Editing a minibinder against a CGNR zinc finger protein

The site on this target, a zinc finger CGNR domain-containing protein from Actinomycetes, poses a mixed chemical problem. Leucine and valine side chains lie exposed along a helix, with arginines and acidic residues close by. A binder has to cover the nonpolar surface while leaving the charged groups either a partner or access to water. All structures and binding outcomes described here are computed, and none is an experimental measurement.

Target sequence: MLIPYDVRSNIQMLVDLLNTAPGISSADDRLASPENLSRFVRDHDFSGSVDATTLDVRVASVLRERFRVVLGEDVREVVAAVNLTFDEIRVQPRLVEHDHWGWHLHAAGDRSPLGERMASDIALVLTDLIRTGDLERLRACAGDDCSAALADFTRNHSKRFCDVRSCANRTHLAASRARRASGD

Starting minibinder, 90 residues: MEEKKKKVLEAFEKGKLFNENGSFIPLAKPLPNGKLKKEKLSDLSPKEIEDLKKEIKEYLKNYELGEKFKENLEIALEVLEEAEKRGKKQ

The predicted pose of the binder on its target:
Amino acid sequence: MLIPYDVRSNIQMLVDLLNTAPGISSADDRLASPENLSRFVRDHDFSGSVDATTLDVRVASVLRERFRVVLGEDVREVVAAVNLTFDEIRVQPRLVEHDHWGWHLHAAGDRSPLGERMASDIALVLTDLIRTGDLERLRACAGDDCSAALADFTRNHSKRFCDVRSCANRTHLAASRARRASGD
Amino acid sequence: MEEKKKKVLEAFEKGKLFNENGSFIPLAKPLPNGKLKKEKLSDLSPKEIEDLKKEIKEYLKNYELGEKFKENLEIALEVLEEAEKRGKKQ
Repeated sequence: MLIPYDVRSNIQMLVDLLNTAPGISSADDRLASPENLSRFVRDHDFSGSVDATTLDVRVASVLRERFRVVLGEDVREVVAAVNLTFDEIRVQPRLVEHDHWGWHLHAAGDRSPLGERMASDIALVLTDLIRTGDLERLRACAGDDCSAALADFTRNHSKRFCDVRSCANRTHLAASRARRASGD
Repeated sequence: MEEKKKKVLEAFEKGKLFNENGSFIPLAKPLPNGKLKKEKLSDLSPKEIEDLKKEIKEYLKNYELGEKFKENLEIALEVLEEAEKRGKKQ
């Protein structure tokens, strides 16, 4: 299964954005400040300026809440979220070439703020996933009491647990303990 | 412009800054569960009103924005200015 690097990177950015909510990767909200958002964007090799404003934080928080619908079962909710987002941003599509990403599509203009550029990247990658039938690669973690999102890049669509809370390992340890208890 | 002025009046009378259809909401605050709290205009202190006005003005001045996002910020700014004026008369 070949997913272009820019598409894979934006899928992971969306998943990581969803997982910044309190009680998932940290007790605190990991997007509480412009500094938090700037770090998040740098860690994801986001194209363009990474100097976040307070309004960018509010926009990113709106995107985080809006796009949790990708973890549900109704593609129409995701389509509605994408279309609402396209209505809000300044759409100025361009093909851009970068050394690591090859040719890819940008929808936001050069003078758009960070929040709009994030919104554009999210809306575009979800458009791609919807069109290819790959939206199901975005899932809620199967771990007990876990609200984390995950992106499944496996060939057989078999990833069930998030990385941020190590739920695959936690589930394995619980099963091992249960086998030893019953084997006694 | 007449349509925009009508939207400002309606938002002010309802204590809202943005329309109800999920536009960006700069007053929304994250809750511990990751959901956003949509606050009424009446919940804002004079300091919060002034800080939010400043943020919106800087955004409008410094960036090229989508038409609907820009309109929503302009409506919010006018609603905040009206709230500030009425607060000073008390």

In the starting model, binder Phe24 and Leu36 lie against the target helix that carries Val59 and Val62. The binder's second helix meets target Thr54, Leu55 and Asp56, and the loop after it runs past target Arg111 and Pro113. Each mutant is made from the running best and compared with it, beginning with this design.

The first mutant carries E55R, in the binder's second helix, where Glu55 rests against target Thr54 and Leu55. Predicted affinity decreases sharply. The mutant has no reliable placement on the target, so its contacts cannot be read. The edit reverses a charge near the start of a target helix and near target Arg58, surroundings that probably suit a carboxylate better than a long, positive side chain. Glu55 stays.

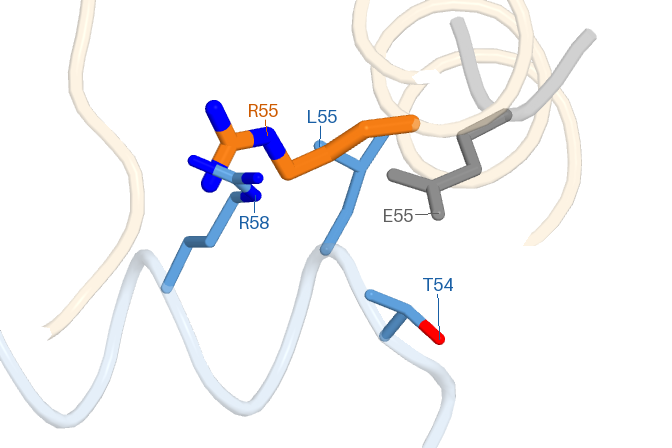
Binder edit E55R beside target Thr54, Leu55 and Arg58, with the old side chain in gray, the new one in orange and target residues in blue. These views use one predicted model apiece and draw its polar contacts as dashes; a bond that most other predictions lack is treated as absent in the text.

K35Q changes a lysine in the binder's second strand that lies against target Glu65. Predicted affinity is essentially unchanged. Gln35 makes no persistent contact with the target, while binder Phe24 picks up a contact with target Ala119. The lysine seems to contribute little despite its acidic neighbor, as is common for charges exposed to water. The edit is not carried forward.

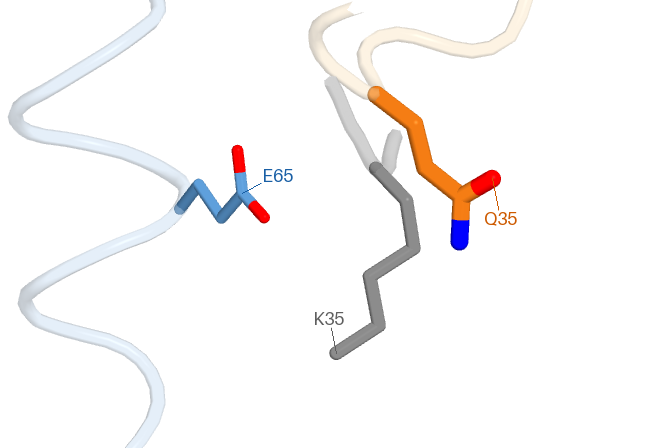
Binder edit K35Q with target Glu65.

The next mutant combines two loop edits, G22L and E64S. Binder Gly22 hydrogen-bonds through its backbone to target Arg66. Binder Glu64 forms salt bridges with target Arg90 and Arg111, and its backbone pairs with that of Arg111. The calculation neither favors nor disfavors the pair. Leu22 has no lasting target contact. Ser64 gives up the salt bridges but hydrogen-bonds to Arg90 and keeps the backbone pairing. Elsewhere, binder Glu39 gains a salt bridge to target Arg58, and binder Phe69 a backbone hydrogen bond to target Glu88. These gains may offset the losses, though the two edits cannot be judged separately. The starting design remains the running best.

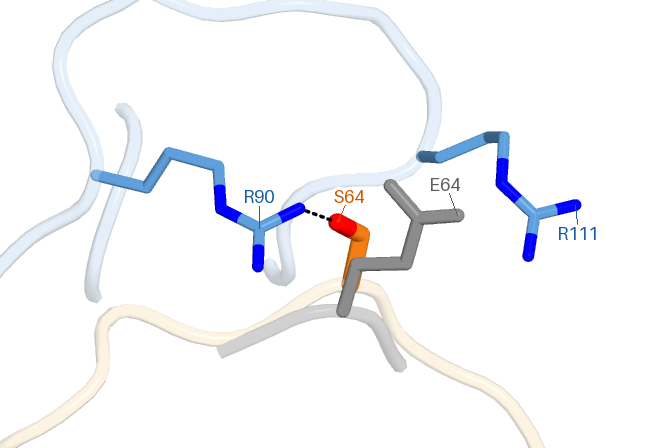
Binder edit E64S with target Arg90 and Arg111.

G34I places isoleucine in the binder's second strand, where Gly34 only grazes target Ala21, Pro22, Arg64 and Glu65. The edit is computed to be strongly unfavorable, and no dependable complex emerges. A branched side chain may not fit so close to the target, or the strand may need a backbone shape that glycine adopts most easily. Gly34 is retained.

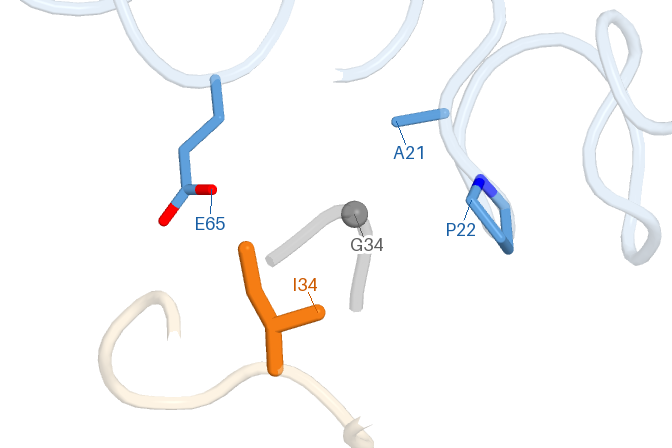
Binder edit G34I with target Ala21, Pro22 and Glu65.

L41F exchanges leucine for phenylalanine at a binder loop position with no regular target contact. This mutant is a better predicted binder. Phe41 also stays off the target, but contacts appear elsewhere: binder Glu39 forms a salt bridge with target Arg58, binder Glu55 hydrogen-bonds to target Thr53, and binder Lys68 settles against target Glu88. The effect is presumably indirect, with the larger ring perhaps adjusting the binder's own packing and the way it presents these residues. L41F joins the running best.

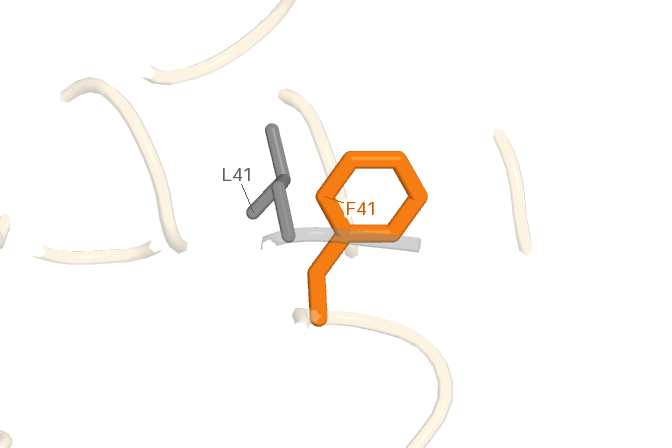
Binder edit L41F, with no target residue near enough to draw.

L31K puts a charge in the binder's first strand, where Leu31 has no sustained contact with the target. Predicted affinity decreases. Lys31 does not engage the target either, and binder Leu36 loses its contact with target Glu65. The leucine may help support the strands that position Leu36, a job less suited to a charged side chain. The edit is dropped.

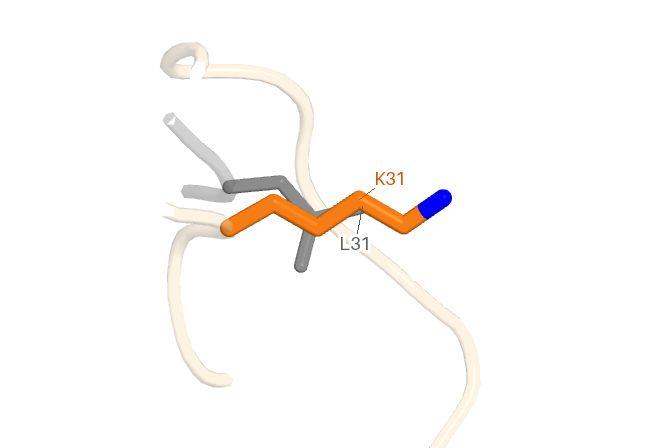
Binder edit L31K, with no target residue within drawing range.

F24K and P32Y come together, both in binder loops. Phe24 covers the nonpolar patch around target Val59 and Val62 and hydrogen-bonds through its backbone to target Glu88, while Pro32 just brushes target Pro22. The pair is heavily disfavored by the calculation, which finds no convincing bound arrangement. Replacing an aromatic ring with lysine over exposed valines is a plausible cause, but the proline edit could also be responsible. Neither is kept.

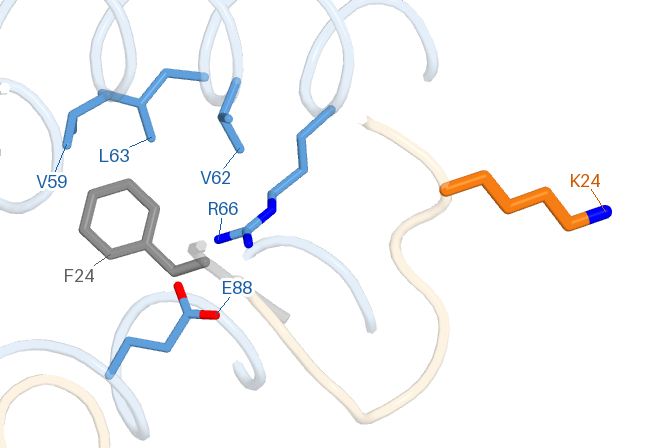
Binder edit F24K with target Val59, Val62, Leu63, Arg66 and Glu88.

P32V changes that same binder proline alone, at its glancing contact with target Pro22. The mutant is a much poorer predicted binder, and its position on the target is uncertain. So light a contact does not explain the result. Proline restricts the backbone and may set the turn between the strands, which neither valine nor tyrosine would do in the same way. The preceding outcome therefore cannot be assigned to F24K alone. Pro32 stays.

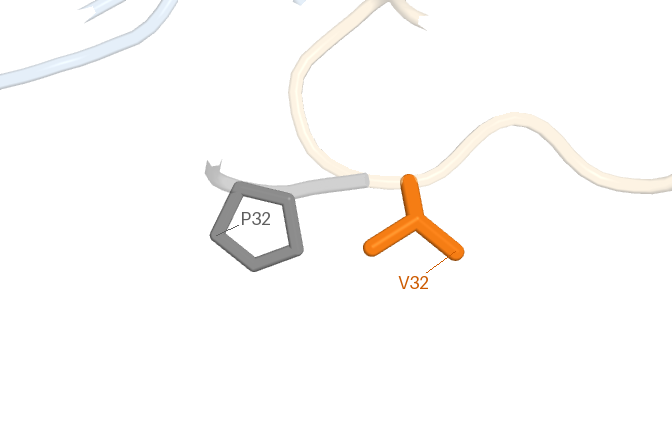
Binder edit P32V, with no target residue close enough to appear.

L52V and Y59F both alter the binder's second helix. Leu52 lightly touches target Leu55, and Tyr59 lies against target Leu55 and Pro113 while hydrogen-bonding to target Asp56. Together the edits are predicted to diminish binding greatly, and the modelled complex is too uncertain to interpret. Phenylalanine lacks the hydroxyl that tyrosine can offer a carboxylate, so Asp56 may be left without a partner. Valine is also less suited to a helix than leucine, and either change could matter. The running best is unchanged.

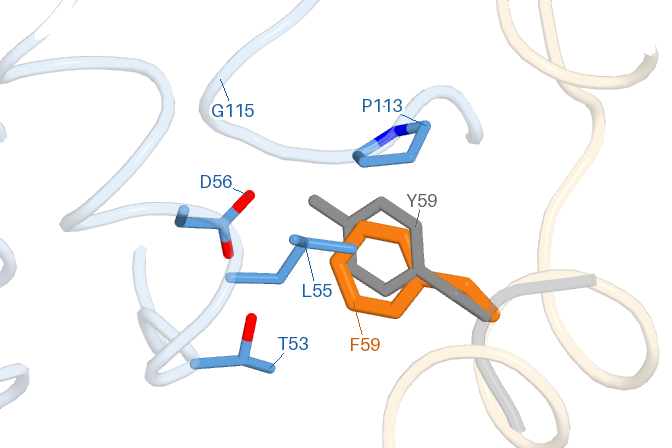
Binder edit Y59F with target Thr53, Leu55, Asp56, Pro113 and Gly115.

A28I and K38M alter the binder's first and second strands, respectively. Ala28 hydrogen-bonds through its backbone to target Arg58, and Lys38 has no consistent target contact. Predicted affinity increases. Ile28 keeps the backbone bond and Met38 stays off the target, while backbone hydrogen bonds from binder Phe24 to target Glu88 and from binder Leu27 to target Arg58 disappear. The contacts do not account for the gain. Isoleucine suits a strand, and both new side chains could improve nonpolar packing within the binder, but neither can be credited alone. Both edits enter the running best alongside L41F.

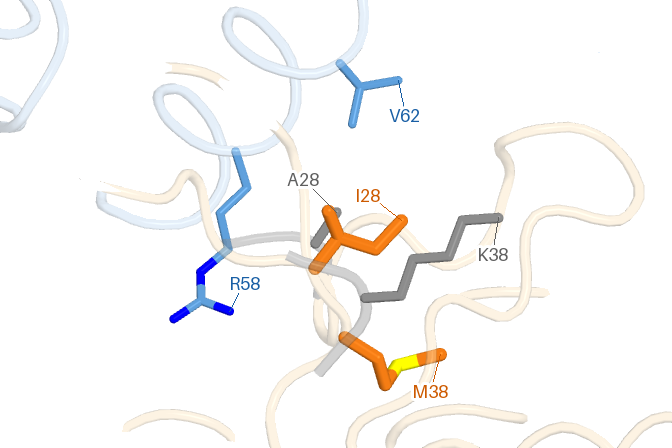
Binder edits A28I and K38M with target Arg58 and Val62.

Y63Q lies in the loop after the binder's second helix, where Tyr63 rests on target Ser112 and Pro113. The edit is computed to be highly unfavorable, leaving no trustworthy docked structure. Aromatic rings pack well against proline, and a flexible, polar glutamine probably cannot replace that broad face. Tyr63 is retained.

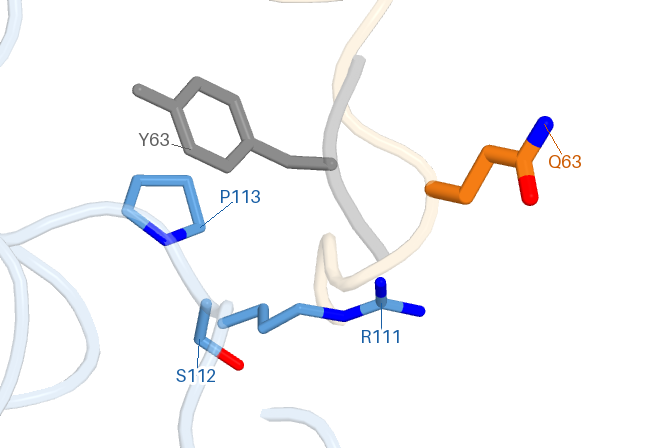
Binder edit Y63Q with target Arg111, Ser112 and Pro113.

E39V and E64V replace two glutamates in binder loops. In the running best, Glu39 forms a salt bridge with target Arg58, and Glu64 pairs with target Arg90 and Arg111. Predicted affinity decreases steeply, and the binder cannot be placed with confidence. Valine offers these arginines neither a charge nor a side-chain hydrogen bond. The earlier mutant containing Ser64 held level without a charge there, so the cause may be the loss of polarity at position 64, the loss of Glu39, or both. Both glutamates stay.

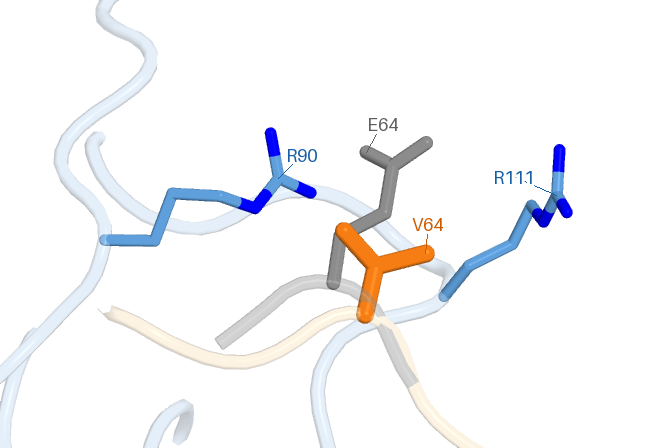
Binder edit E64V with target Arg90 and Arg111.

P26Y changes a binder loop proline that touches target Leu55 and hydrogen-bonds through its backbone to target Arg58. The mutant is strongly disfavored by the calculation. Tyr26 keeps both contacts and also reaches target Val59, and binder Glu55 gains a hydrogen bond to target Thr54. However, binder Glu64 loses its salt bridge to target Arg111. The larger ring may shift the binder, or the loop may depend on proline's rigidity; either way, added local contact is no guarantee of better predicted binding. Pro26 is kept.

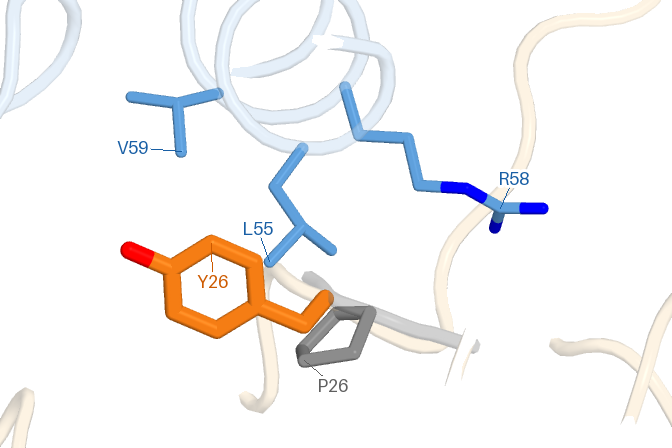
Binder edit P26Y with target Leu55, Arg58 and Val59.

E20F puts an aromatic ring in a binder loop where Glu20 has no stable target contact. The edit is predicted to boost binding. Phe20 makes no lasting contact either, but nearby binder Phe24 regains its backbone hydrogen bond to target Glu88. The ring may steady the loop that presents Phe24, although the contacts do not establish this. E20F is added to the running best.

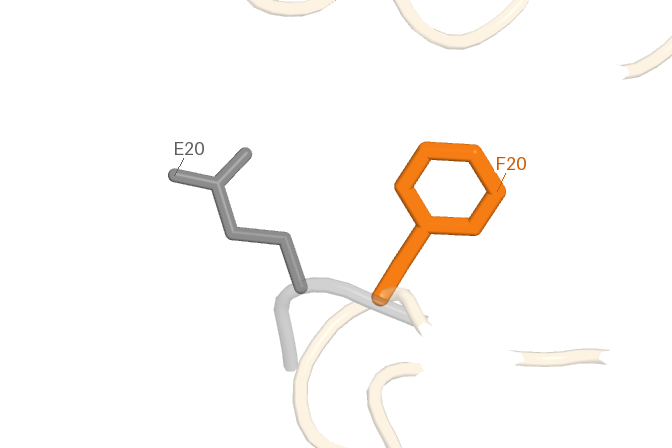
Binder edit E20F, with no target residue near enough to show.

S23Q lengthens a side chain in the same binder loop, where Ser23 makes only faint contact with target Arg66, Leu84 and Glu88. This mutant is a far poorer predicted binder, with no well-defined position on the target. Glutamine may crowd the space beside binder Phe24, or the serine hydroxyl may help shape the loop. The edit is not adopted.

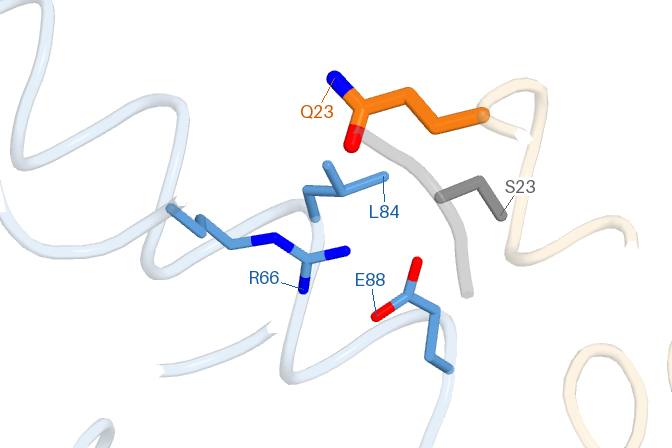
Binder edit S23Q with target Arg66, Leu84 and Glu88.

K35R and E55I change the binder's second strand and second helix. Lys35 now has no persistent target contact. Glu55 hydrogen-bonds to target Thr53 and to the backbone of target Thr54 and Leu55. The combination is computed to be very unfavorable, and no credible bound structure results. Glu55 appears to cap the target helix by accepting hydrogen bonds from its exposed backbone NH groups, which neither isoleucine nor the earlier arginine can do. That reading fits both mutants, though K35R may contribute here. Neither edit is carried forward.

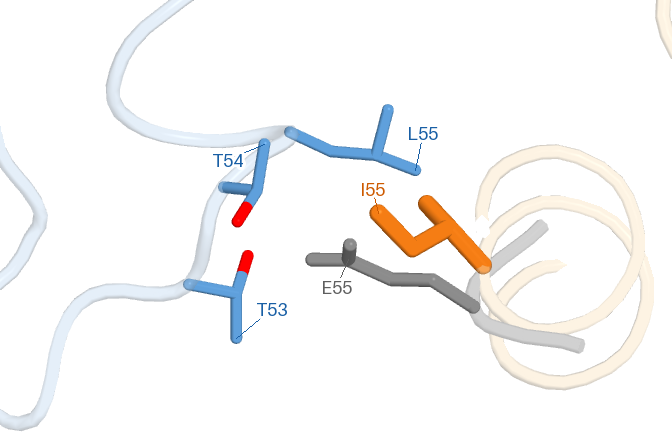
Binder edit E55I with target Thr53, Thr54 and Leu55.

The best design overall carries E20F, A28I, K38M and L41F. It is a far better predicted binder than the starting design, and its interface is modelled with confidence.

Final sequence: MEEKKKKVLEAFEKGKLFNFNGSFIPLIKPLPNGKLKMEKFSDLSPKEIEDLKKEIKEYLKNYELGEKFKENLEIALEVLEEAEKRGKKQ

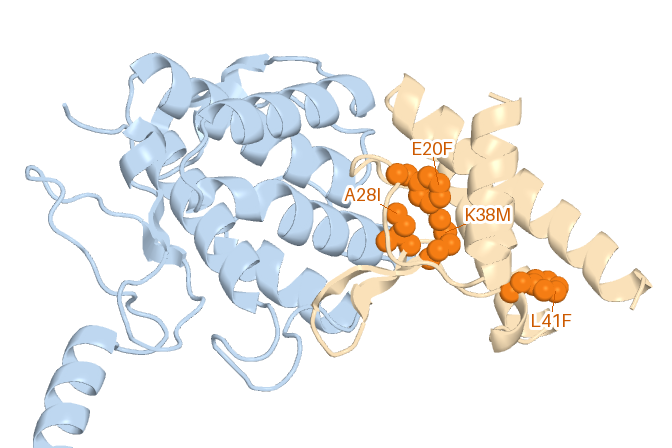
The whole final complex, with the target in pale blue, the binder in pale orange and side chains that differ from the start as orange spheres.

The predictions favor a binder that covers this target's nonpolar patches with aromatic and aliphatic side chains. Binder Phe24 sits over target Val59 and Val62, binder Leu36 beside target Val62, and binder Phe69 against target Val59. Binder Tyr59, Tyr63 and Leu65 gather around target Pro113, with Tyr59 also hydrogen-bonding to target Asp56. Of these binder residues, only Tyr63 is tested by a single edit, and the calculation prefers its ring to glutamine.

Around those patches, the predictions favor hydrogen-bond acceptors and negative charge: binder Glu55 at the start of the target helix, binder Glu39 beside target Arg58, and glutamate or possibly serine at binder position 64, facing target Arg90 and Arg111. They argue against reversing the charge of binder Glu55, enlarging Gly34 or Ser23, replacing Pro26 or Pro32, or putting a charge at Leu31, at least with the substitutions tried. The predicted gains come from keeping the contact side chains and placing larger or less polar ones at binder positions 20 and 41, and at 28 and 38 together, where they probably support the interface from within the binder.